The target is an ANTAR domain-containing protein from Gordonia alkaliphila.

Target sequence: MRGEHVTNPPSGLAAAPGTCSSAEPAEPADAMDADEVARRRATIERVKGALMFAYRLTPQQAFDLLVWRSQESNVKLYALAAAIEARISDVDLPSEARSSFDRIVHGAHEDVQRR

Starting binder sequence: SEEEEFEKLLKEFIDLIKSNLSEEEFKRRVKEASKRIPDNASYFKRLLREIFERVDAAERNMKNFLLRIKIIRDAFGVPPLLSEEEYYEKEFGV

Predicted structure:
């Protein structure tokens, strides 16, 4: 029972010299099923898209926000993303924002045809 | 006390983050203030957590807030967060 090196605590981020001496190898639950990997990536990508829209972030910034929140809460990134996704539909958009988005959706084919 | 000193320093960083300083001036001020932070990862992690919780970035400019947080992390010598590619490789082997 001496699993002392099972740590996600940022305490390993001490600013002491050589703080990044090695990355502990991740032990995913054994060759996670490829379908499960795809589902988890898709969940994260959907939540990134929502954050990009809500906060006007680049994809990299949306990902960085998720990683930061994950580290601060000690929640795995996927689990955090899934929890956010479960609540996205609870957010009401003002009617003007919804109308703007509707115009984008209905007109996007024109931008593609203009190639 | 130690708690009062923490709160005073926290307020200073929050004021810097909310300021209209240019990026260059912000970096300079952060570098100056960072000299007063103990070289202690727990202290710094707590400081960042409190900054995030107390700054209402959601209604103004989350992009600018994240850039400023990155500058603060860099000033403290904290290793950068894993890139998206590194995360997926490490976590999912792709």
């Amino acid at each position: 029972m001496r699993g002392e090196h099972v740590t996600n605590p940022p305490s390993g981020l001490a600013a002491a010299p050589g703080t990044c001496s090695s990355a502990e190898p991740a032990e995913p639950a054994d060759a996670m099923d490829a379908d499960e990997v795809a589902r988890r990536r898709a969940t994260i990508e959907r939540v990134k898209g929502a954050l990009m829209f809500a906060y006007r972030l680049t994809p990299q910034q949306a990902f960085d926000l998720l990683v930061w929140r994950s580290q601060e809460s000690n929640v795995k990134l996927y689990a955090l993303a899934a929890a956010i996704e479960a609540r996205i539909s609870d957010v009401d958009l003002p009617s003007e924002a919804r109308s703007s988005f509707d115009r984008i959706v209905h007109g996007a084919h024109e931008d593609v045809q203009r190639r | 006390s130690e708690e009062e000193e923490f709160e005073k320093l926290l307020k200073e960083f929050i004021d810097l983050i909310k300021s209209n300083l240019s990026e260059e001036e912000f970096k300079r001020r952060v570098k100056e203030a960072s000299k007063r932070i103990p070289d202690n990862a727990s202290y710094f992690k707590r400081l960042l957590r409190e900054i995030f919780e107390r700054v209402d970035a959601a209604e103004r400019n989350m992009k600018n807030f994240l850039l400023r947080i990155k500058i603060i992390r860099d000033a403290f010598g904290v290793p950068p967060l894993l890139s998206e590619e590194e995360y997926y490789e490490k976590e999912f082997g792709v």

Every structure and outcome here is a computer prediction rather than a laboratory measurement.

## Mutant 1: positions 58, 87 and 88

With A58M, Y87L and Y88R, the binder scores below the starting design, which remains the running best. Its Tyr88 rests against the target's Arg41 and Ile44 and hydrogen-bonds to Glu45. Arginine gives all that up and places a positive charge beside Arg41, a plausible penalty. Meanwhile, Met58 loses alanine's contact with target Tyr55, and Leu87 keeps target Phe63 but trades Leu77 for Val67.

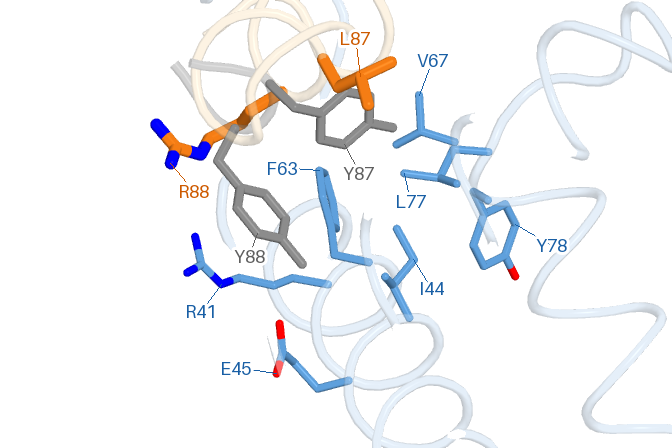
Y87L and Y88R near target Arg41, Ile44, Glu45 and Phe63, with old side chains gray, new ones orange and target residues blue. Only one of the repeated predictions is pictured each time, with dashes for its possible hydrogen bonds; the description keeps to bonds found in a majority of the models.

## Mutant 2: positions 34, 59, 69 and 73

The combination S34A, E59A, I69L and R73Q scores far above the start and becomes the running best. Binder Arg73 has no steady partner, whereas the shorter, neutral glutamine hydrogen-bonds to target Trp68. Leu69 touches the same ring, as isoleucine did, and positions 34 and 59 stay out of contact. Elsewhere, binder Leu48 reaches Trp68 as Phe65 leaves it, and binder Lys45 bonds to target Asn74. A better fit around the tryptophan is a likely explanation, though no single mutation can claim the credit.

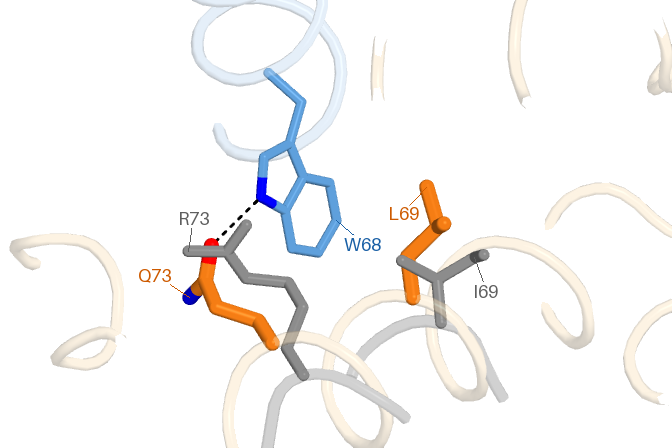
I69L and R73Q beside target Trp68.

## Mutant 3: positions 69, 70 and 73

L69I, K70R and Q73R together score far below the running best. Two of them are reversions: Ile69 still touches target Trp68, but Arg73 only grazes it, without a hydrogen bond. At binder position 70, arginine exchanges lysine's contact with that ring for a salt bridge to target Asp64. The new charge pair apparently cannot make up for a looser hold on the tryptophan.

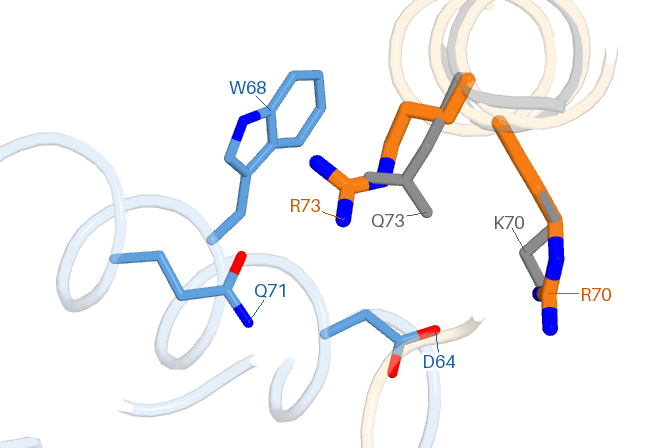
Q73R and K70R near target Asp64, Trp68 and Gln71, with the old binder laid onto the new pose.

## Mutant 4: positions 66, 70, 87 and 88

The mutant carrying L66I, K70Y, Y87I and Y88L scores about level with the running best and is not kept. Binder Ile66 retains target Gln61, Leu65 and Trp68 but loses Leu57. Tyr70 keeps Trp68 and adds a hydrogen bond to target Asp64. Binder Ile87 and Leu88 both lie against target Phe63, though the old bond from position 88 to Glu45 is gone. Gains and losses may simply cancel.

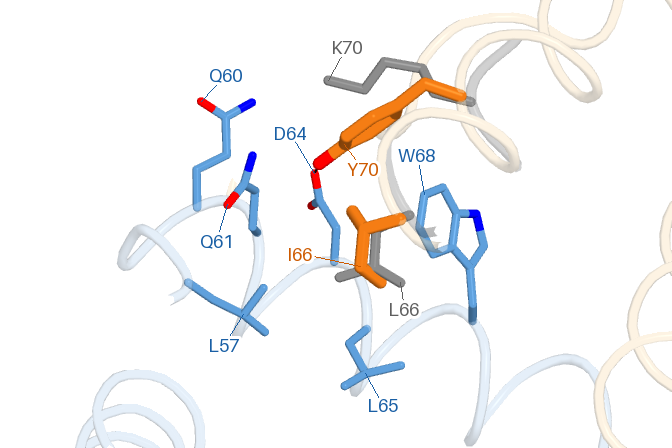
L66I and K70Y among target Leu57, Gln61, Asp64, Leu65 and Trp68.

## Mutant 5: positions 45, 66 and 88

K45V, L66I and Y88F leave the score essentially unchanged, and the running best stays. Binder Val45 cannot make lysine's hydrogen bond to target Asn74, and Phe88 lacks the hydroxyl that bonded to target Glu45, although its ring still covers Arg41 and Ile44. Ile66 this time misses target Leu65. Neither hydrogen bond looks indispensable, though new salt bridges from binder Lys70 and Glu85 to target Asp64 and Arg41 may compensate.

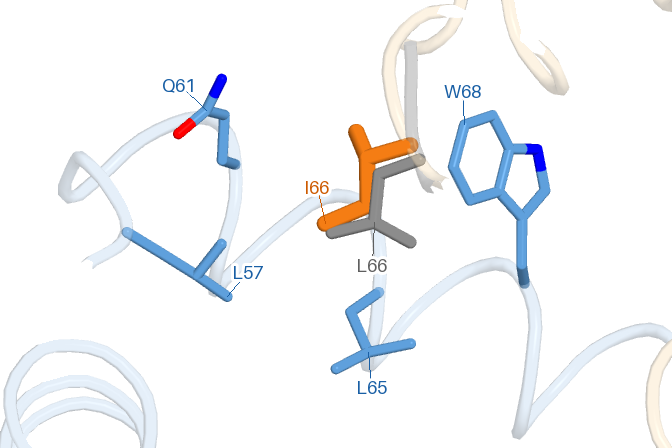
L66I beside target Leu57, Gln61, Leu65 and Trp68.

## Mutant 6: positions 66, 81, 82 and 87

Introducing L66F, L81Q, L82K and Y87F drops the score far below the running best. The complex can no longer be modelled reliably, so only the old contacts offer clues. Binder Leu66 sits among four target residues, where a rigid ring might not fit, and Leu81 covers target Asp64, Val67 and Trp68, a job less suited to polar glutamine.

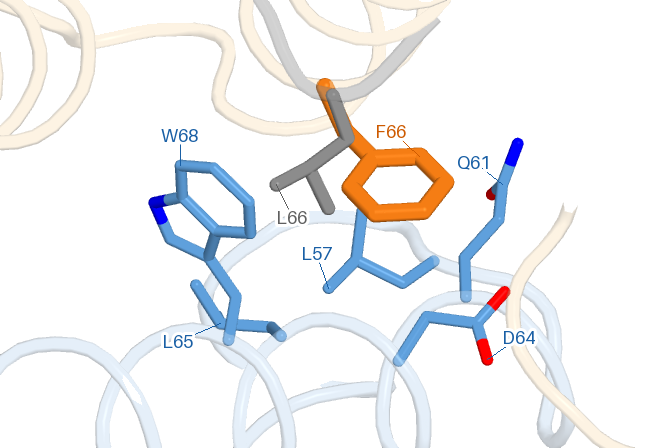
L66F with target Leu57, Gln61, Asp64, Leu65 and Trp68.

## Mutant 7: positions 42, 84 and 92

S42P, E84S and F92P score above the running best, and all three are carried forward. Binder Glu84 forms a salt bridge with target Lys48 but also sits near the negative Glu45. Serine hydrogen-bonds to that lysine and keeps the contact with target Phe63, probably without the repulsion.

Pro92 gives up most of phenylalanine's contact with target Met32, Val37, Arg40 and Arg41, while binder Val94 settles against Arg40 and Ile44. Pro42 makes no steady contact, and the mutations' individual shares are unknown.

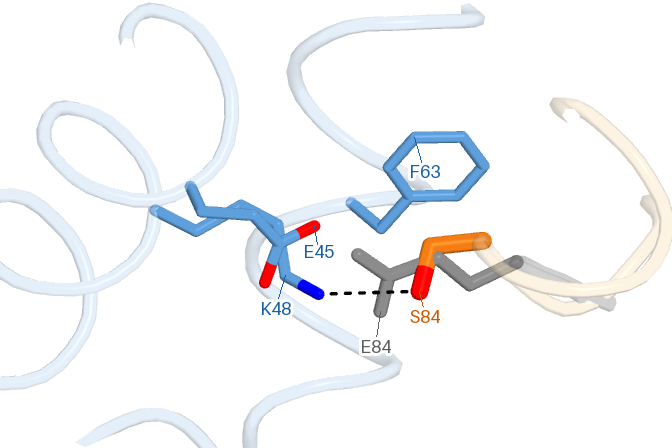
E84S near target Glu45, Lys48 and Phe63.

## Mutant 8: positions 61, 69 and 83

A mutant with N61T, L69I and S83P scores below the new running best. The contacts do not explain why: binder position 61 stays off the target, position 83 still only brushes it, and Ile69 still meets target Trp68. Isoleucine branches closer to the backbone than leucine and may fit less well, or proline may constrain the loop.

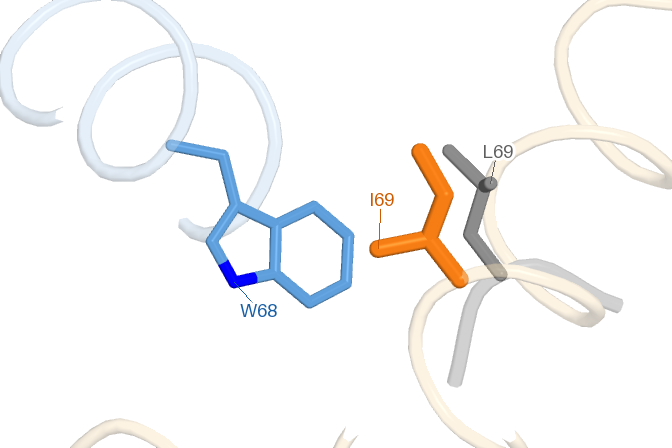
L69I against target Trp68.

## Mutant 9: positions 27, 66 and 78

K27R, L66A and V78Q send the score far below the running best. Binder positions 27 and 78 have no steady target contact before or after, which points toward position 66. Alanine is too short to fill leucine's place among target Leu57, Gln61, Leu65 and Trp68, and makes only a backbone hydrogen bond to Gln61.

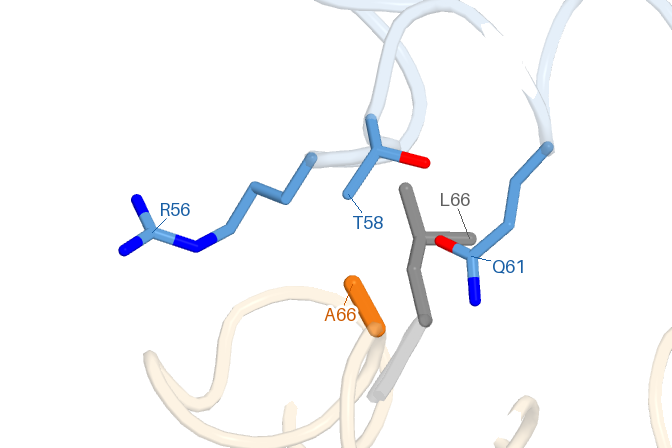
L66A near target Arg56, Thr58 and Gln61, with the old binder laid onto the new pose.

## Mutant 10: positions 44, 48 and 92

Combining F44M, L48I and P92A gives a score far below the running best. The local changes look too small to explain it: binder position 44 loses a faint touch on target Trp68, Ile48 keeps the ring, and position 92 stays peripheral. Losses elsewhere, including binder Lys45's bond to target Asn74 and Met62's contact with target Leu57, suggest a wider disturbance.

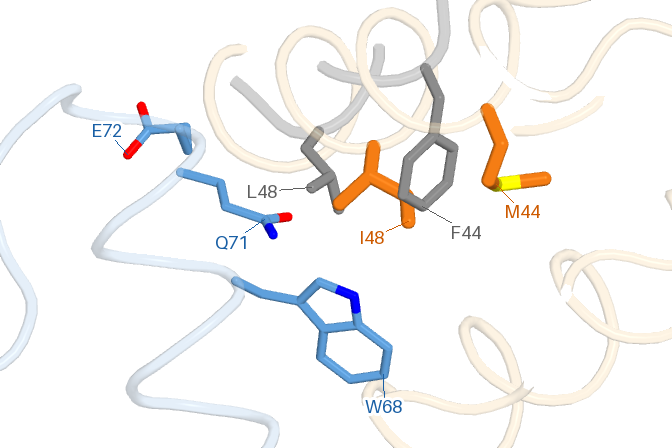
L48I and F44M near target Trp68, Gln71 and Glu72.

## Mutant 11: positions 52, 63, 87 and 88

The set F52L, K63L, Y87A and Y88H scores far below the running best, with no dependable placement of the binder. All four original residues contact the target. Binder Phe52 spans target Leu65, Trp68, Arg69 and Glu72, Lys63 hydrogen-bonds to target Gln61, and the two tyrosines cover the patch around target Ile44 and Phe63. Shrinking three aromatic side chains at once plausibly removes too much surface.

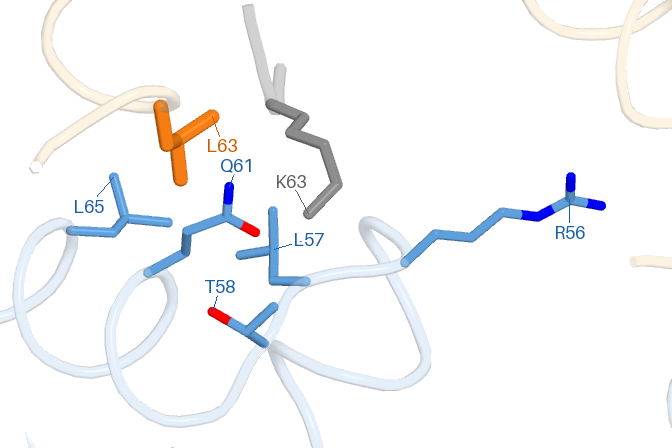
K63L near target Arg56, Leu57, Thr58 and Gln61.

## Mutant 12: positions 63, 66, 70 and 84

K63R, L66N, K70F and S84A also score far below the running best, and the binding arrangement is too uncertain to read. Asparagine puts a polar amide where binder Leu66 met a largely hydrophobic surface, and Ala84 lacks the hydroxyl for bonding to target Lys48. Either could hurt, as could the mutations at 63 and 70.

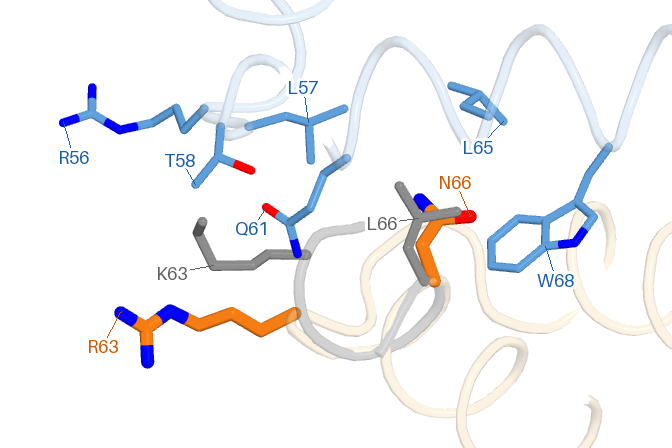
L66N and K63R near target Leu57, Gln61, Leu65 and Trp68, with the mutant laid onto the earlier design's pose.

## Mutant 13: positions 52, 70, 73 and 81

With F52Y, K70Q, Q73R and L81F, the score lands far below the running best. Binder Tyr52 keeps only target Trp68 out of phenylalanine's four partners, perhaps because its hydroxyl is hard to accommodate. Gln70 and Arg73 both let go of that tryptophan. Phe81 preserves leucine's contacts, making it the least obvious suspect.

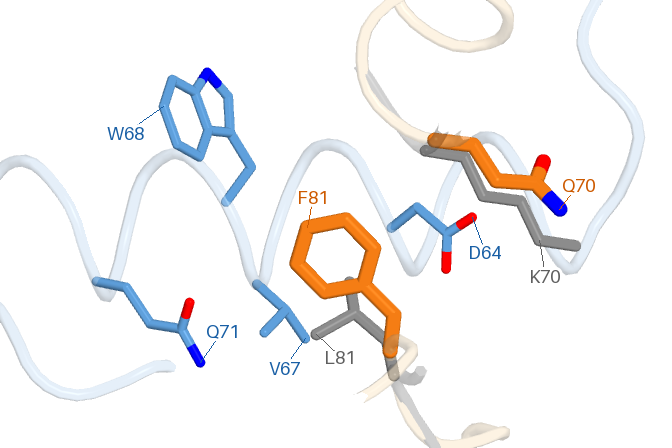
L81F and K70Q near target Asp64, Val67, Trp68 and Gln71.

## Mutant 14: positions 44, 48, 70 and 73

F44S, L48A, K70R and Q73E score far below the running best. The binder shifts, and all four positions loosen on target Trp68: Ser44 and Arg70 make no steady contact, while Ala48 and Glu73 merely skim it. Much of the shell around the ring is gone, which probably accounts for the drop.

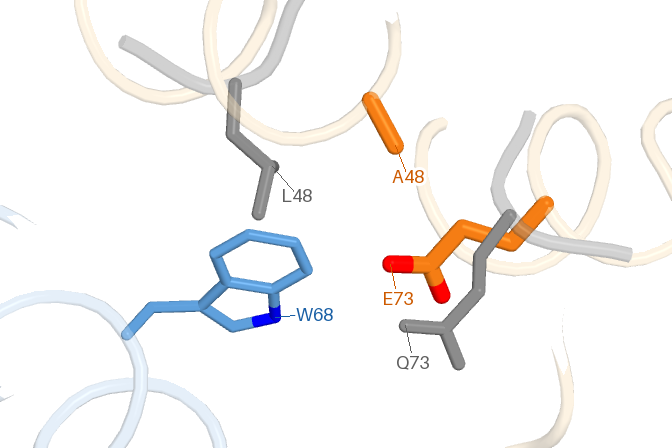
L48A and Q73E around target Trp68, with the old binder laid onto the new pose.

## Mutant 15: positions 67, 69 and 83

The trio L67F, L69A and S83T scores far below the running best. Contacts change too little to explain this. Binder Phe67 loses a faint touch on target Gln61, Thr83 stays marginal, and Ala69 still reaches target Trp68. A methyl group presumably covers less of the ring than leucine does, and the bulkier Phe67 could disturb the binder's own packing.

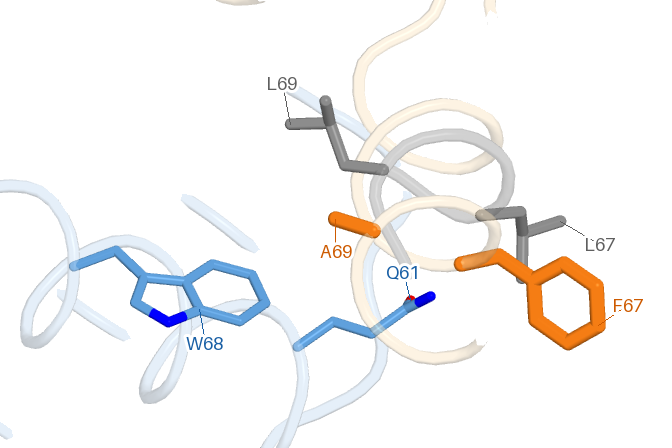
L69A and L67F near target Gln61 and Trp68.

## Mutant 16: positions 45, 69, 73 and 92

Together, K45R, L69I, Q73E and P92F score below the running best. Restoring binder Phe92 recovers its contacts with target Met32, Val37, Arg40 and Arg41, but the binder shifts and its Val94 leaves Arg40 and Ile44. Arg45 misses the bond to target Asn74, while Ile69 and Glu73 keep their hold on Trp68. Extra contact at the tail is evidently not enough to offset the other changes.

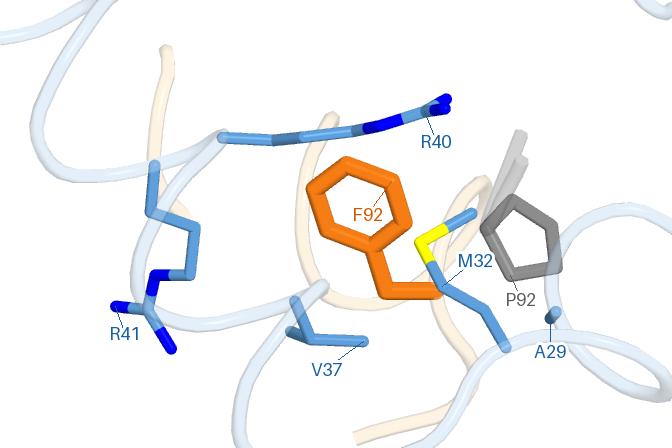
P92F near target Met32, Val37, Arg40 and Arg41, with the old binder laid onto the new pose.

## Mutant 17: positions 44, 45, 48 and 69

F44Y, K45E, L48I and L69I yield a score below the running best. Binder Glu45 loses lysine's partners, target Gln71 and Asn74. Ile69 remains on target Trp68, but Tyr44, Ile48 and even the unchanged Gln73 lose touch with it, again suggesting that coverage of this ring matters.

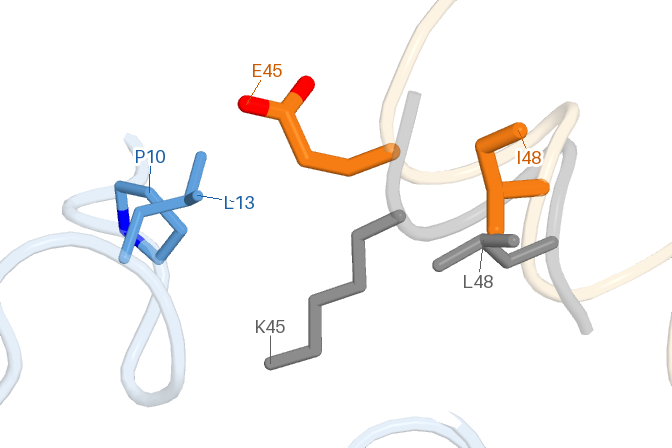
K45E and L48I with target Pro10 and Leu13, the old binder laid onto the new pose.

## Mutant 18: positions 45, 49 and 63

K45R, R49Q and K63M score far below the running best, and no trustworthy complex emerges. Glutamine removes binder Arg49's positive charge beside target Glu72, and methionine cannot reproduce Lys63's hydrogen bond to target Gln61. Arg45 also appears in the milder decline of mutant 16, so the other two are reasonable suspects.

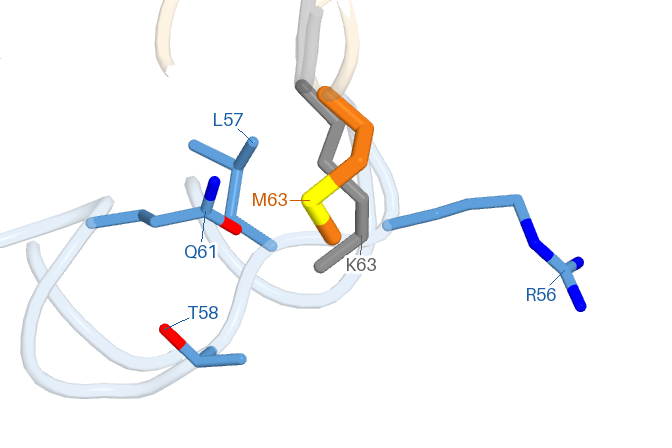
K63M near target Arg56, Leu57, Thr58 and Gln61, with the mutant laid onto the earlier design's pose.

## What this target wants

The best design overall is mutant 7, which scores far above the start and has a confidently predicted interface. It carries S34A, S42P, E59A, I69L, R73Q, E84S and F92P.

Final binder sequence: SEEEEFEKLLKEFIDLIKSNLSEEEFKRRVKEAAKRIPDNAPYFKRLLREIFERVDAAARNMKNFLLRLKIIQDAFGVPPLLSSEEYYEKEPGV

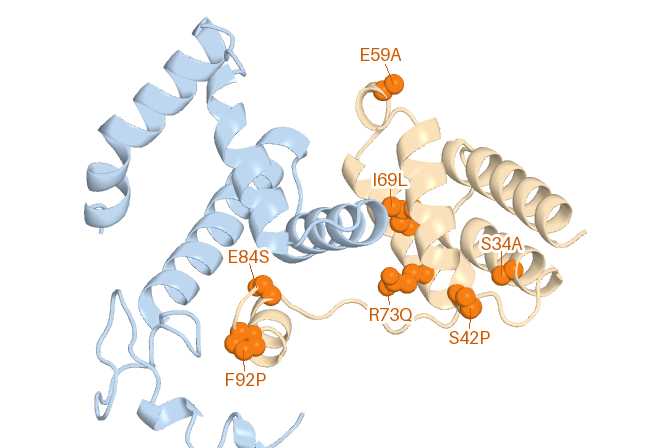
The final complex, with the target pale blue, the binder pale orange and side chains that differ from the start as orange spheres.

Above all, the predictions favor surrounding target Trp68, using binder Leu48, Phe52, Leu66, Leu69, Lys70, Gln73 and Leu81. Position 66 suits a medium-sized aliphatic side chain: isoleucine is tolerated, while mutants with alanine, asparagine or phenylalanine fall far behind. Phenylalanine at 52, leucine at 48 and 69, and neutral glutamine at 73 are the preferred choices, although none is tested alone. Nearby, binder Met62 and Lys63 cover target Leu57, and mutants replacing Lys63 all fare poorly.

On the patch formed by target Arg41, Ile44, Glu45, Lys48 and Phe63, the predictions favor a small, neutral hydrogen-bonding residue at binder position 84 and sizeable aromatic or aliphatic residues at 87 and 88. A large ring at 92 appears unnecessary. They argue against placing like charges beside target Arg41 or Glu45, shrinking the central hydrophobic side chains, or giving up contact with Trp68 for a salt bridge.